User: The target is bacterial large ribosomal subunit protein uL29.

Target sequence: MSKIADFKELTIKELEARKSELRHEAFNLRIQQQGGQLEKPHLLRSIRRDAARIETVLAEKRNAAKSAK

Starting antibody Fv: VH: QVQLQQSGPDVVRPGVSVKISCKGSGYDFTDHAMHWVKQSHAKSLEWIGVILPEFDYEKYNQKFKGKAAITVDKSSSTAYLELARLTSEDSAIYYCASDDPHGPMAYWGQGTSVTVSS VL: DIVLTQSPATLSVTPGDSVSLSCRASQTINIILHWYQQKSHESPRLLIKYATRLESGIPSRFSGSGSGTDFTLSINSVETEDFGMYFCQQGRVFLSTFGAGTKLELK

Backbone model:
């Protein structure tokens, strides 16, 4: 899922919703991994990376909103 | 320009399998999720499942586990939906749909009609 | 599974009327709710993403509102090309569901 450039086009609310979705899926995949059922461990790593990218974009947008005050 | 081209209609007997293809073009096929959606005669839409081509990872609606198998051929930018042990309840239009970089299903194939008749 | 309940099932109107279509989720889905239009003999078409964001190329008479569990699609001054089915979707990539649809038809 290579959508990092597209994250900058999302609003703060949309990014928060996407982060929540990815966090939910990462939790589900960790359960599968603990049970030895996760056949695609690179997927879990990619989801965690995307969540971190979203956090970075959120911080940038939140800081820009503060500066505009 | 993004295009999802599906295979043509199938008329089949009960008990056989069919395999529907969906070829994507005009975008990076491996970077986007591909969804499959069933539209029955009652016009309702049912989400069958998704494949992430980069990871060859698929996830199914529980209703379709054992009925549907989603696969991908990255070299030809083509996704497949295989439906097993067909009954009259499987007669429907089947769509592939690719996600938008912003999340929703922005691109849809033209649909593939499957008719199961004796 | 998250159930989406659309109402009404059918909405009969005259061109020029303004209408609202309801979609209600069985549990909160934040703003991950998308709306699609499907005309007779066509594939579904994305209208609105993330509850309120109008897709590029969609007429401005369409709008969306809501968050959490209650969502509305509004059409200001229905045109003849607007008749057809309207579906809401909770749009998680790994598990998605659709509402049963609302048919918008000529009175």
């Amino acid at each position: 899922m290579s959508k990092i450039a597209d994250f900058k086009e999302l609003t703060i609310k949309e990014l928060e919703a996407r982060k929540s979705e990815l966090r939910h899926e990462a939790f589900n995949l960790r359960i599968q991994q603990q049970g030895g059922q996760l056949e695609k461990p690179h997927l879990l790593r990619s989801i965690r990376r995307d969540a971190a990218r979203i956090e970075t974009v959120l911080a940038e947008k939140r800081n820009a909103a503060k500066s505009a005050k | 320009q993004v295009q999802l081209q599906q295979s043509g209609p199938d008329v089949v007997r009960p008990g056989v399998s069919v395999k529907i293809s969906c070829k994507g073009s005009g975008y990076d096929f491996t970077d986007h999720a591909m969804h499959w959606v069933k539209q029955s005669h009652a016009k309702s839409l049912e989400w069958i499942g998704v494949i992430l081509p980069e990871f060859d990872y698929e996830k199914y609606n529980q209703k379709f586990k054992g009925k549907a198998a989603i696969t991908v051929d990255k070299s030809s930018s083509t996704a497949y939906l295989e439906l097993a042990r067909l009954t009259s309840e499987d007669s429907a239009i089947y769509y592939c749909a690719s996600d938008d970089p912003h999340g929703p299903m922005a691109y849809w194939g033209q649909g593939t009609s499957v008719t199961v008749s004796s | 599974d998250i159930v989406l309940t659309q109402s009404p099932a059918t909405l009969s109107v005259t061109p020029g009327d303004s209408v609202s279509l309801s979609c209600r989720a069985s549990q909160t889905i934040n703003i991950i709710l998308h709306w699609y239009q499907q005309k007779s003999h066509e594939s579904p078409r994305l209208l609105i993403k993330y509850a309120t964001r109008l897709e590029s190329g969609i007429p401005s008479r369409f709008s969306g509102s809501g968050s959490g569990t209650d969502f509305t699609l509004s059409i200001n001054s229905v045109e003849t090309e607007d008749f057809g089915m309207y579906f809401c979707q909770q749009g998680r990539v790994f598990l998605s569901t659709f509402g049963a649809g609302t048919k918008l038809e000529l009175k």

All binding changes here are a computational model's judgments of predicted structures, so neither structures nor outcomes are measured.

The first step is H:F55L, with each chain numbered sequentially, H: and L: marking the heavy and light chains, and target residues unprefixed. What does it do?

Expert: H:F55, in CDR-H2, rests against H42, L43 and S46. Leucine is expected to hurt, so the starting design remains the reference, our best so far. The variant has no reliable pose, but leucine may cover this helical patch less well than a flat ring.

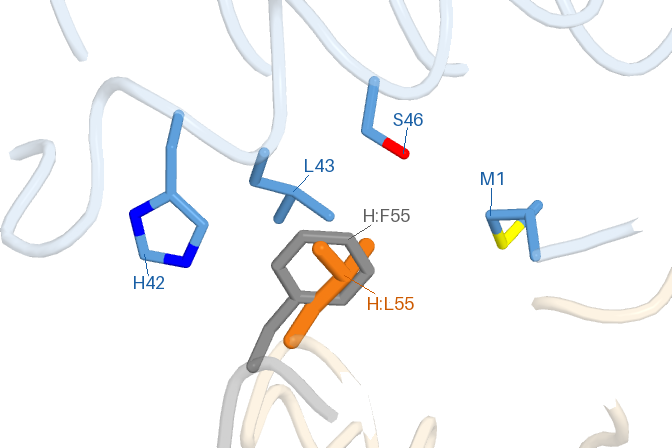
H:F55L is shown with the old side chain gray, the new one orange, and target residues M1, H42, L43 and S46 blue. These views use one predicted model apiece and draw its polar contacts as dashes; the text follows the consensus of the predictions, so the two can differ.

User: What about H:K59R?

Expert: H:K59, also in CDR-H2, forms a salt bridge with E25. The mutation is expected to hurt. Arginine keeps the charge, so its bulkier tip may be the difficulty, though its placement is uncertain.

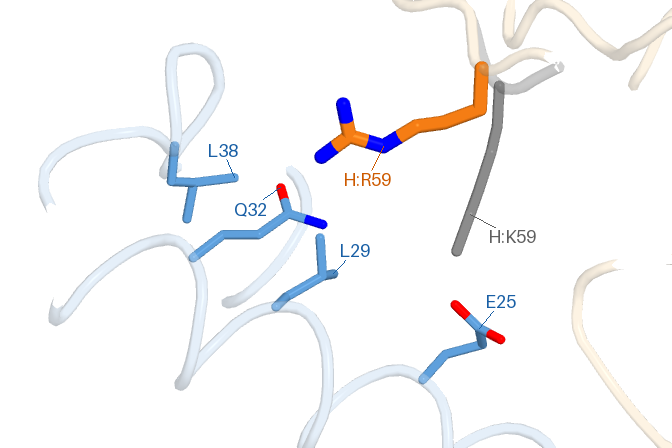
H:K59R is overlaid on the reference pose near target E25, L29, Q32 and L38.

User: And H:H102Y together with L:V93L?

Expert: H:H102 in CDR-H3 touches L10, while L:V93 in CDR-L3 makes a backbone hydrogen bond to E21. The pair is expected to help and becomes the reference. H:Y102 lies against F7, R18, L22 and D50, hydrogen bonding to D50 and, through its backbone, to R18. L:L93 has no consistent contact. Tyrosine's ring and hydroxyl plausibly suit this partly nonpolar, partly charged site, but this step cannot separate the two mutations.

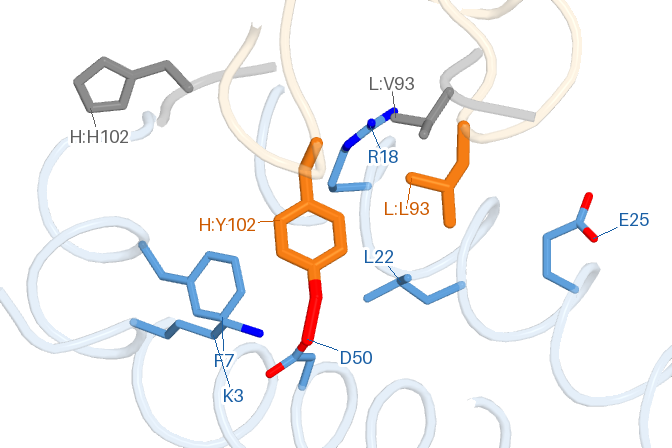
H:H102Y and L:V93L appear with target K3, F7, R18, L22, E25 and D50, the old binder overlaid on the new pose.

User: How does H:Y57M with L:N30Y fare?

Expert: In the new reference, H:Y57 in CDR-H2 touches L43, and L:N30 in CDR-L1 touches A17. Together the mutations are expected to hurt badly, and no dependable pose emerges. Losing a ring beside L43 or crowding one against A17 could be responsible.

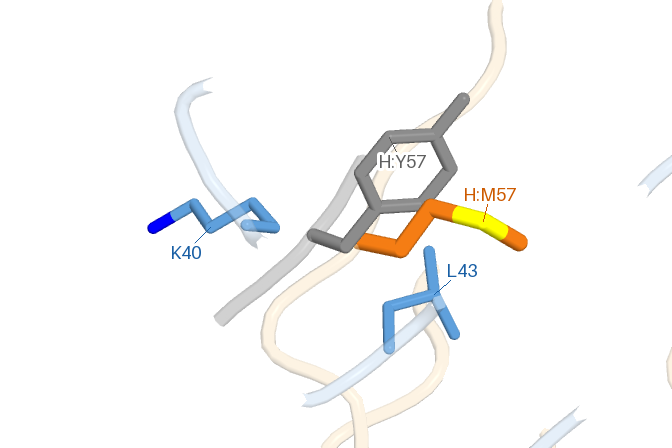
H:Y57M is overlaid on the reference pose beside target K40 and L43.

User: What happens with H:Y102N and L:L93I?

Expert: H:Y102 sits among F7, R18, L22 and D50, whereas L:L93 lacks a regular partner. This step is expected to hurt. H:N102 touches only L10 and L:I93 finds no lasting contact, although H:Y57 picks up L29. Asparagine is probably too short to fill the tyrosine's site, but either mutation may contribute.

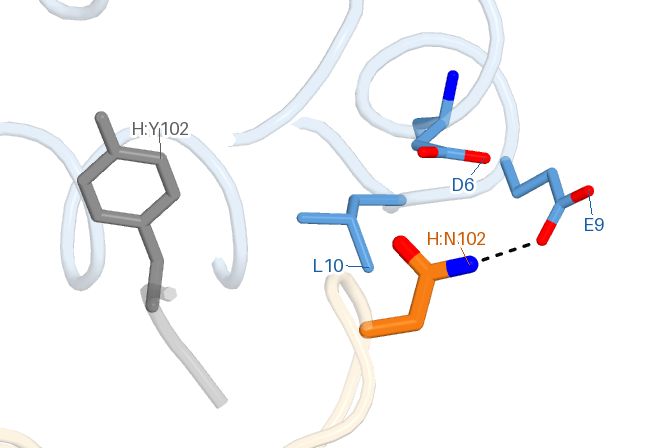
H:Y102N appears near target D6, E9 and L10, the old binder overlaid on the new pose.

User: And H:Y102E with L:I31Y?

Expert: H:Y102 holds those same contacts, and L:I31 in CDR-L1 lies against K13, E14 and A17. The combination is expected to hurt severely. With no trustworthy pose, one can only suggest that glutamate repels D50 or that tyrosine is too bulky at L:31.

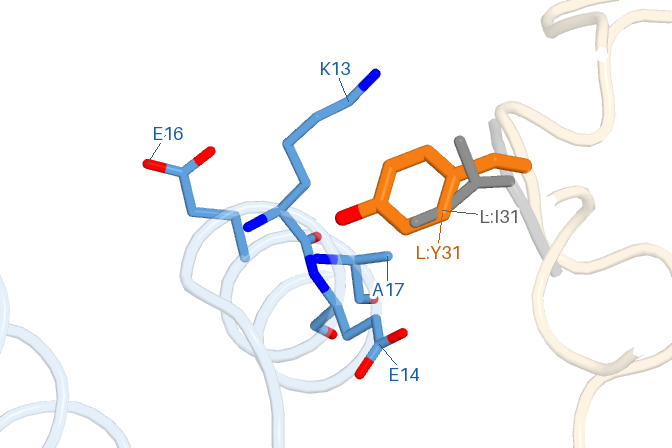
L:I31Y is overlaid on the reference pose near target K13, E14, E16 and A17.

User: What does L:R53Y do?

Expert: L:R53 in CDR-L2 leans on E14, forms a salt bridge with it, and hydrogen bonds to the backbone of E9. Tyrosine is expected to hurt a great deal. Its position is unresolved, but a neutral ring cannot form the salt bridge, which may be part of the cost.

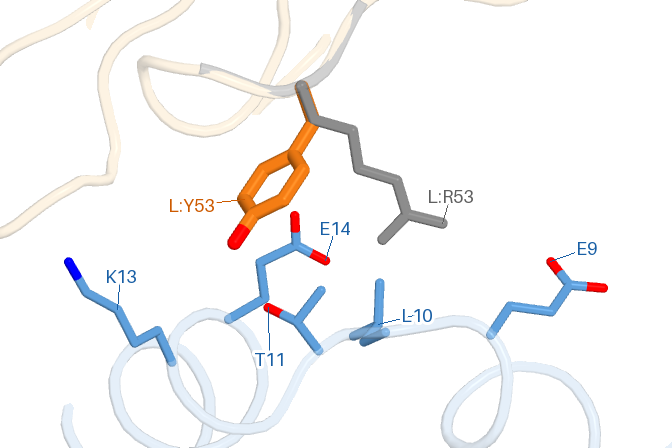
L:R53Y is overlaid on the reference pose near target E9, L10, T11, K13 and E14.

User: How about L:I31Q?

Expert: L:I31 covers K13, E14 and A17 on a target helix. Swapping it for glutamine is expected to hurt greatly, and the binder cannot be placed with confidence. The methyl of A17 and the carbon stems of K13 and E14 probably prefer a compact nonpolar partner to an amide.

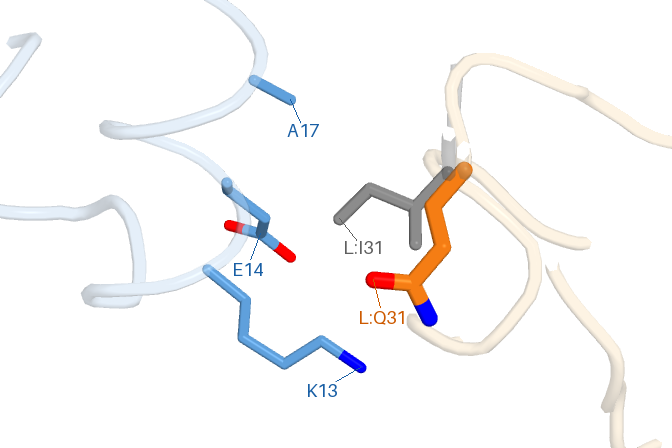
L:I31Q is overlaid on the reference pose beside target K13, E14 and A17.

User: And L:R53K?

Expert: L:R53 links E14 with the E9 backbone. Lysine is expected to hurt badly, and it yields no reliable pose. Positive charge alone seems insufficient: arginine's broad guanidinium group can donate hydrogen bonds to separated partners, which lysine's small tip may be unable to span.

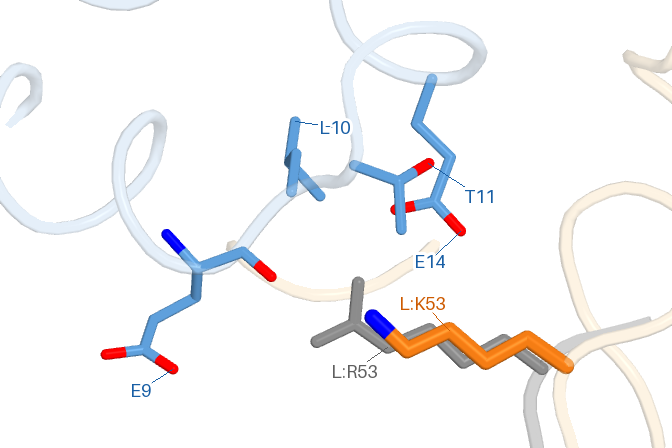
L:R53K is shown with target E9, L10, T11 and E14.

User: What comes of H:P101I?

Expert: H:P101 in CDR-H3 has no consistent target contact in the reference. The mutation is expected to help, and it joins H:H102Y and L:V93L in the new reference. Isoleucine has no stable contact either, though L:I32 now touches R18. Removing proline's backbone constraint may let the loop settle differently, but the contacts offer no direct explanation.

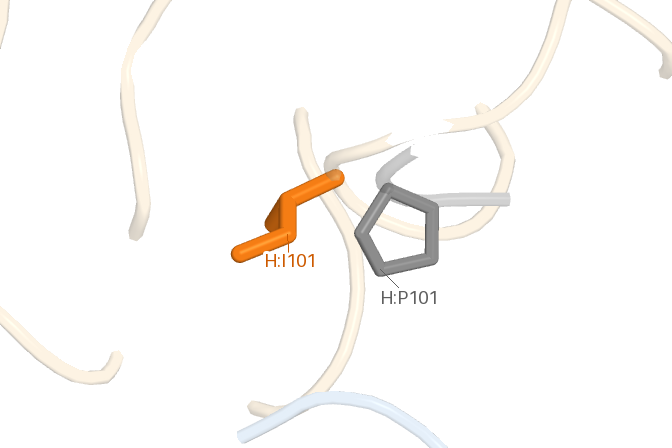
H:P101I is shown with no target residue near enough to draw.

User: What does L:R53K do on this reference?

Expert: L:R53 still engages E14 and the E9 backbone. Once more, lysine is expected to hurt severely and leaves the pose uncertain. The preference for arginine appears to survive the change in CDR-H3.

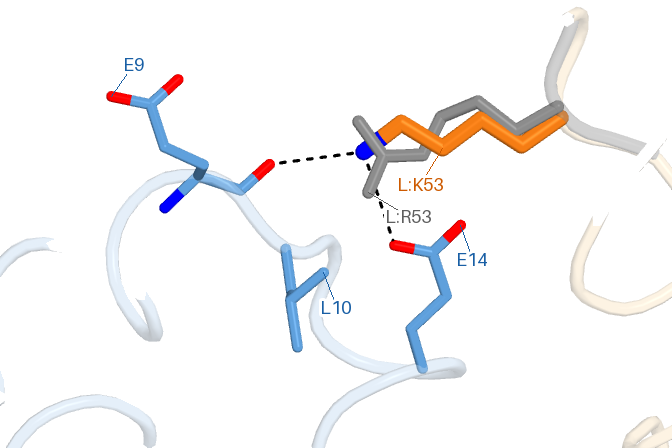
L:R53K appears beside target E9, L10 and E14.

User: And L:R53S?

Expert: This replaces the same arginine between E9 and E14. It is expected to hurt, though less than lysine. Serine hydrogen bonds to E14 but gives up the salt bridge and the bond to E9. A small polar group may be easier to accommodate than a poorly matched large one, while still doing only part of arginine's job.

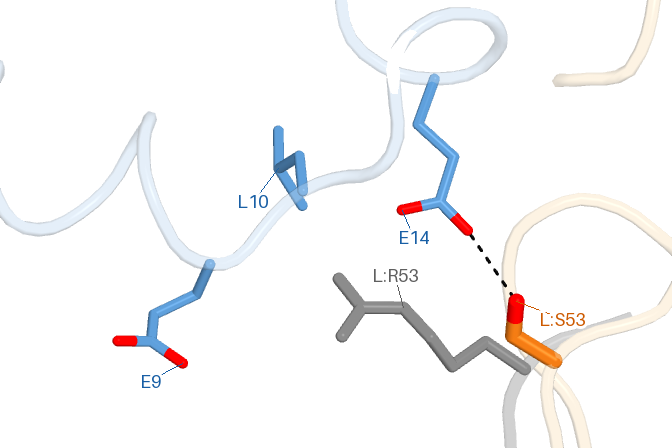
L:R53S is shown with target E9, L10 and E14.

User: How does H:D100K fare?

Expert: H:D100 in CDR-H3 sits close to D6, another negative residue. Reversing the charge is expected to help, and the mutation is carried into the reference. H:K100 rests against D6 and forms a salt bridge with it. The likely reason is that a repulsion becomes an attraction.

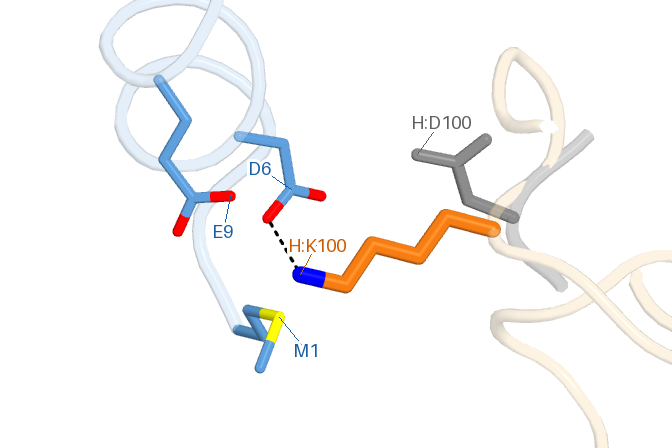
H:D100K appears with target M1, D6 and E9.

User: What about H:D56E?

Expert: H:D56 in CDR-H2 forms a salt bridge with K40. Predicted binding is essentially unchanged, so the reference keeps aspartate. Glutamate only grazes K40, suggesting that this particular bridge contributes little.

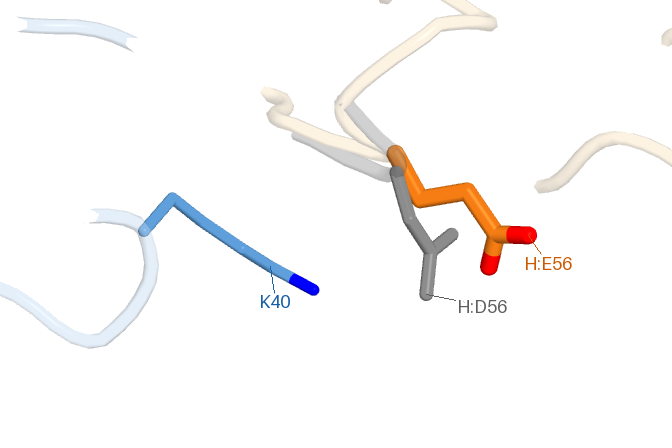
H:D56E is shown beside target K40.

User: And L:Y50S?

Expert: L:Y50 in CDR-L2 lies against L10 and E14 and hydrogen bonds to R18. Serine is expected to hurt. It touches and hydrogen bonds to E14 but reaches neither L10 nor R18. Elsewhere, L:N30 loses A17, L:I32 loses R18, and L:G91 loses its backbone hydrogen bond to R18. L:R92 gains a salt bridge with E21, and L:L93 settles against E21 and L22, but these apparently cannot offset the losses around R18.

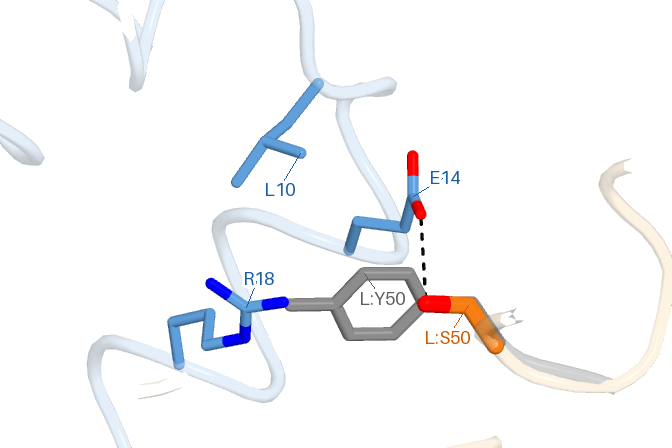
L:Y50S appears with target L10, E14 and R18.

User: What does H:Y102T do alone?

Expert: H:Y102 contacts F7, R18, L22 and D50. Shortening it to threonine is expected to hurt. H:T102 still touches F7 and R18, but loses L22, D50 and the backbone bond to R18. New backbone hydrogen bonds join H:F55 to K40 and H:I101 to R18, while H:Y57 lets go of K40, L:I32 of R18, and L:Y50 of L10. This single mutation supports the idea that tyrosine's reach matters in itself.

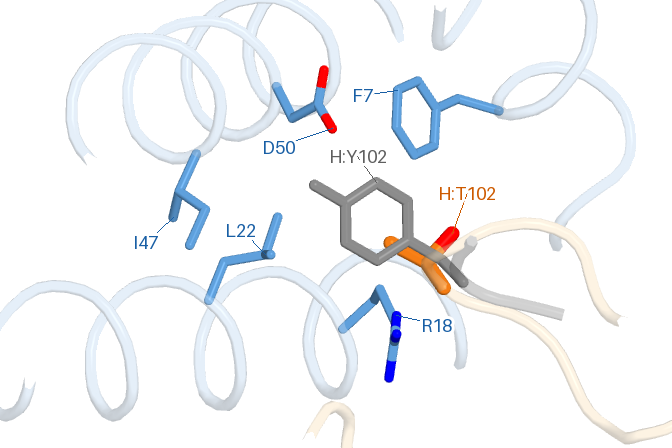
H:Y102T is shown among target F7, R18, L22, I47 and D50.

User: How about L:I32V?

Expert: L:I32 in CDR-L1 sits against A17, R18 and E21. Trimming it by one carbon is expected to hurt. Valine merely brushes A17, while H:Y102 loses F7 and L:N30 loses A17. Isoleucine's extra length probably helps seat the surrounding interface.

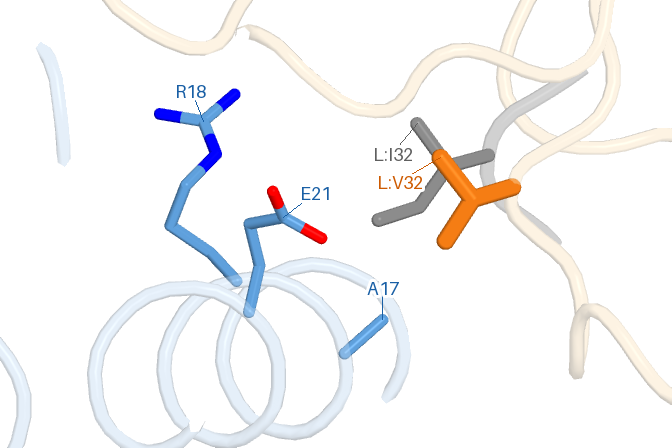
L:I32V appears beside target A17, R18 and E21.

User: And H:K100Y with L:I31E?

Expert: H:K100 pairs with D6, and L:I31 covers K13, E14 and A17. This step is expected to hurt. The binder shifts, H:Y100 meets E21, L:E31 has no lasting contact, and L:N30 loses A17. Giving up the D6 salt bridge and placing an acid near E14 are both plausible causes, and their effects cannot be separated.

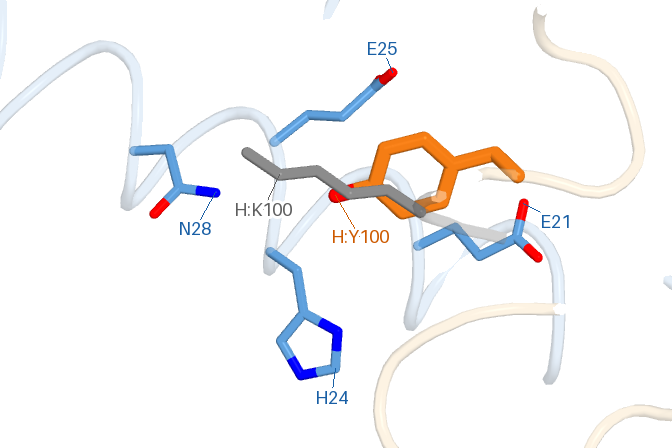
H:K100Y appears near target E21, H24, E25 and N28, the old binder overlaid on the new pose.

User: Which design is best overall?

Expert: It is the reference carrying H:D100K, H:P101I, H:H102Y and L:V93L. Together these are expected to help greatly relative to the start, and confidence in the predicted interface is moderate.

Final design: VH: QVQLQQSGPDVVRPGVSVKISCKGSGYDFTDHAMHWVKQSHAKSLEWIGVILPEFDYEKYNQKFKGKAAITVDKSSSTAYLELARLTSEDSAIYYCASDKIYGPMAYWGQGTSVTVSS VL: DIVLTQSPATLSVTPGDSVSLSCRASQTINIILHWYQQKSHESPRLLIKYATRLESGIPSRFSGSGSGTDFTLSINSVETEDFGMYFCQQGRLFLSTFGAGTKLELK

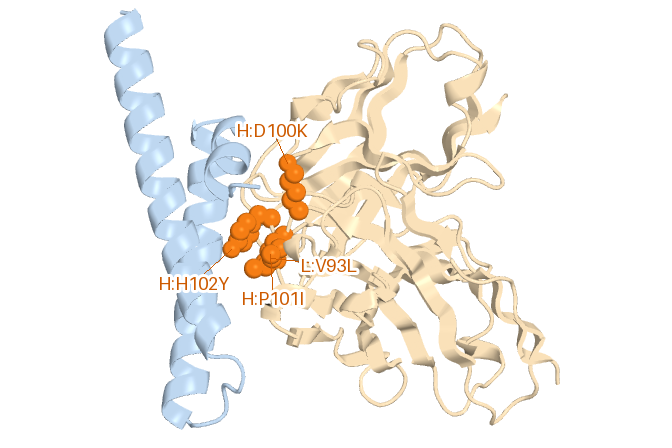
The whole final complex shows the target in pale blue, the binder in pale orange, and side chains that differ from the start as orange spheres.

User: What does this target want from a binder?

Expert: In CDR-H3, the predictions favor lysine at H:100 facing D6, and tyrosine at H:102 reaching across F7, R18 and L22 to D50. They also prefer isoleucine to proline at H:101, apparently for an indirect reason. In CDR-H2, they favor phenylalanine at H:55 against H42, L43 and S46, and lysine over arginine at H:59, while either acid serves at H:56.

On the light chain, they favor isoleucines at L:31 and L:32 against the helix around A17, tyrosine at L:50 spanning L10, E14 and R18, and arginine at L:53 linking E9 and E14.

They argue against shrinking H:Y102, L:Y50 or L:I32, putting an acid beside D6, or making L:31 polar. Even conservative swaps deserve caution, since H:F55L, H:K59R, L:I32V and especially L:R53K are all expected to hurt.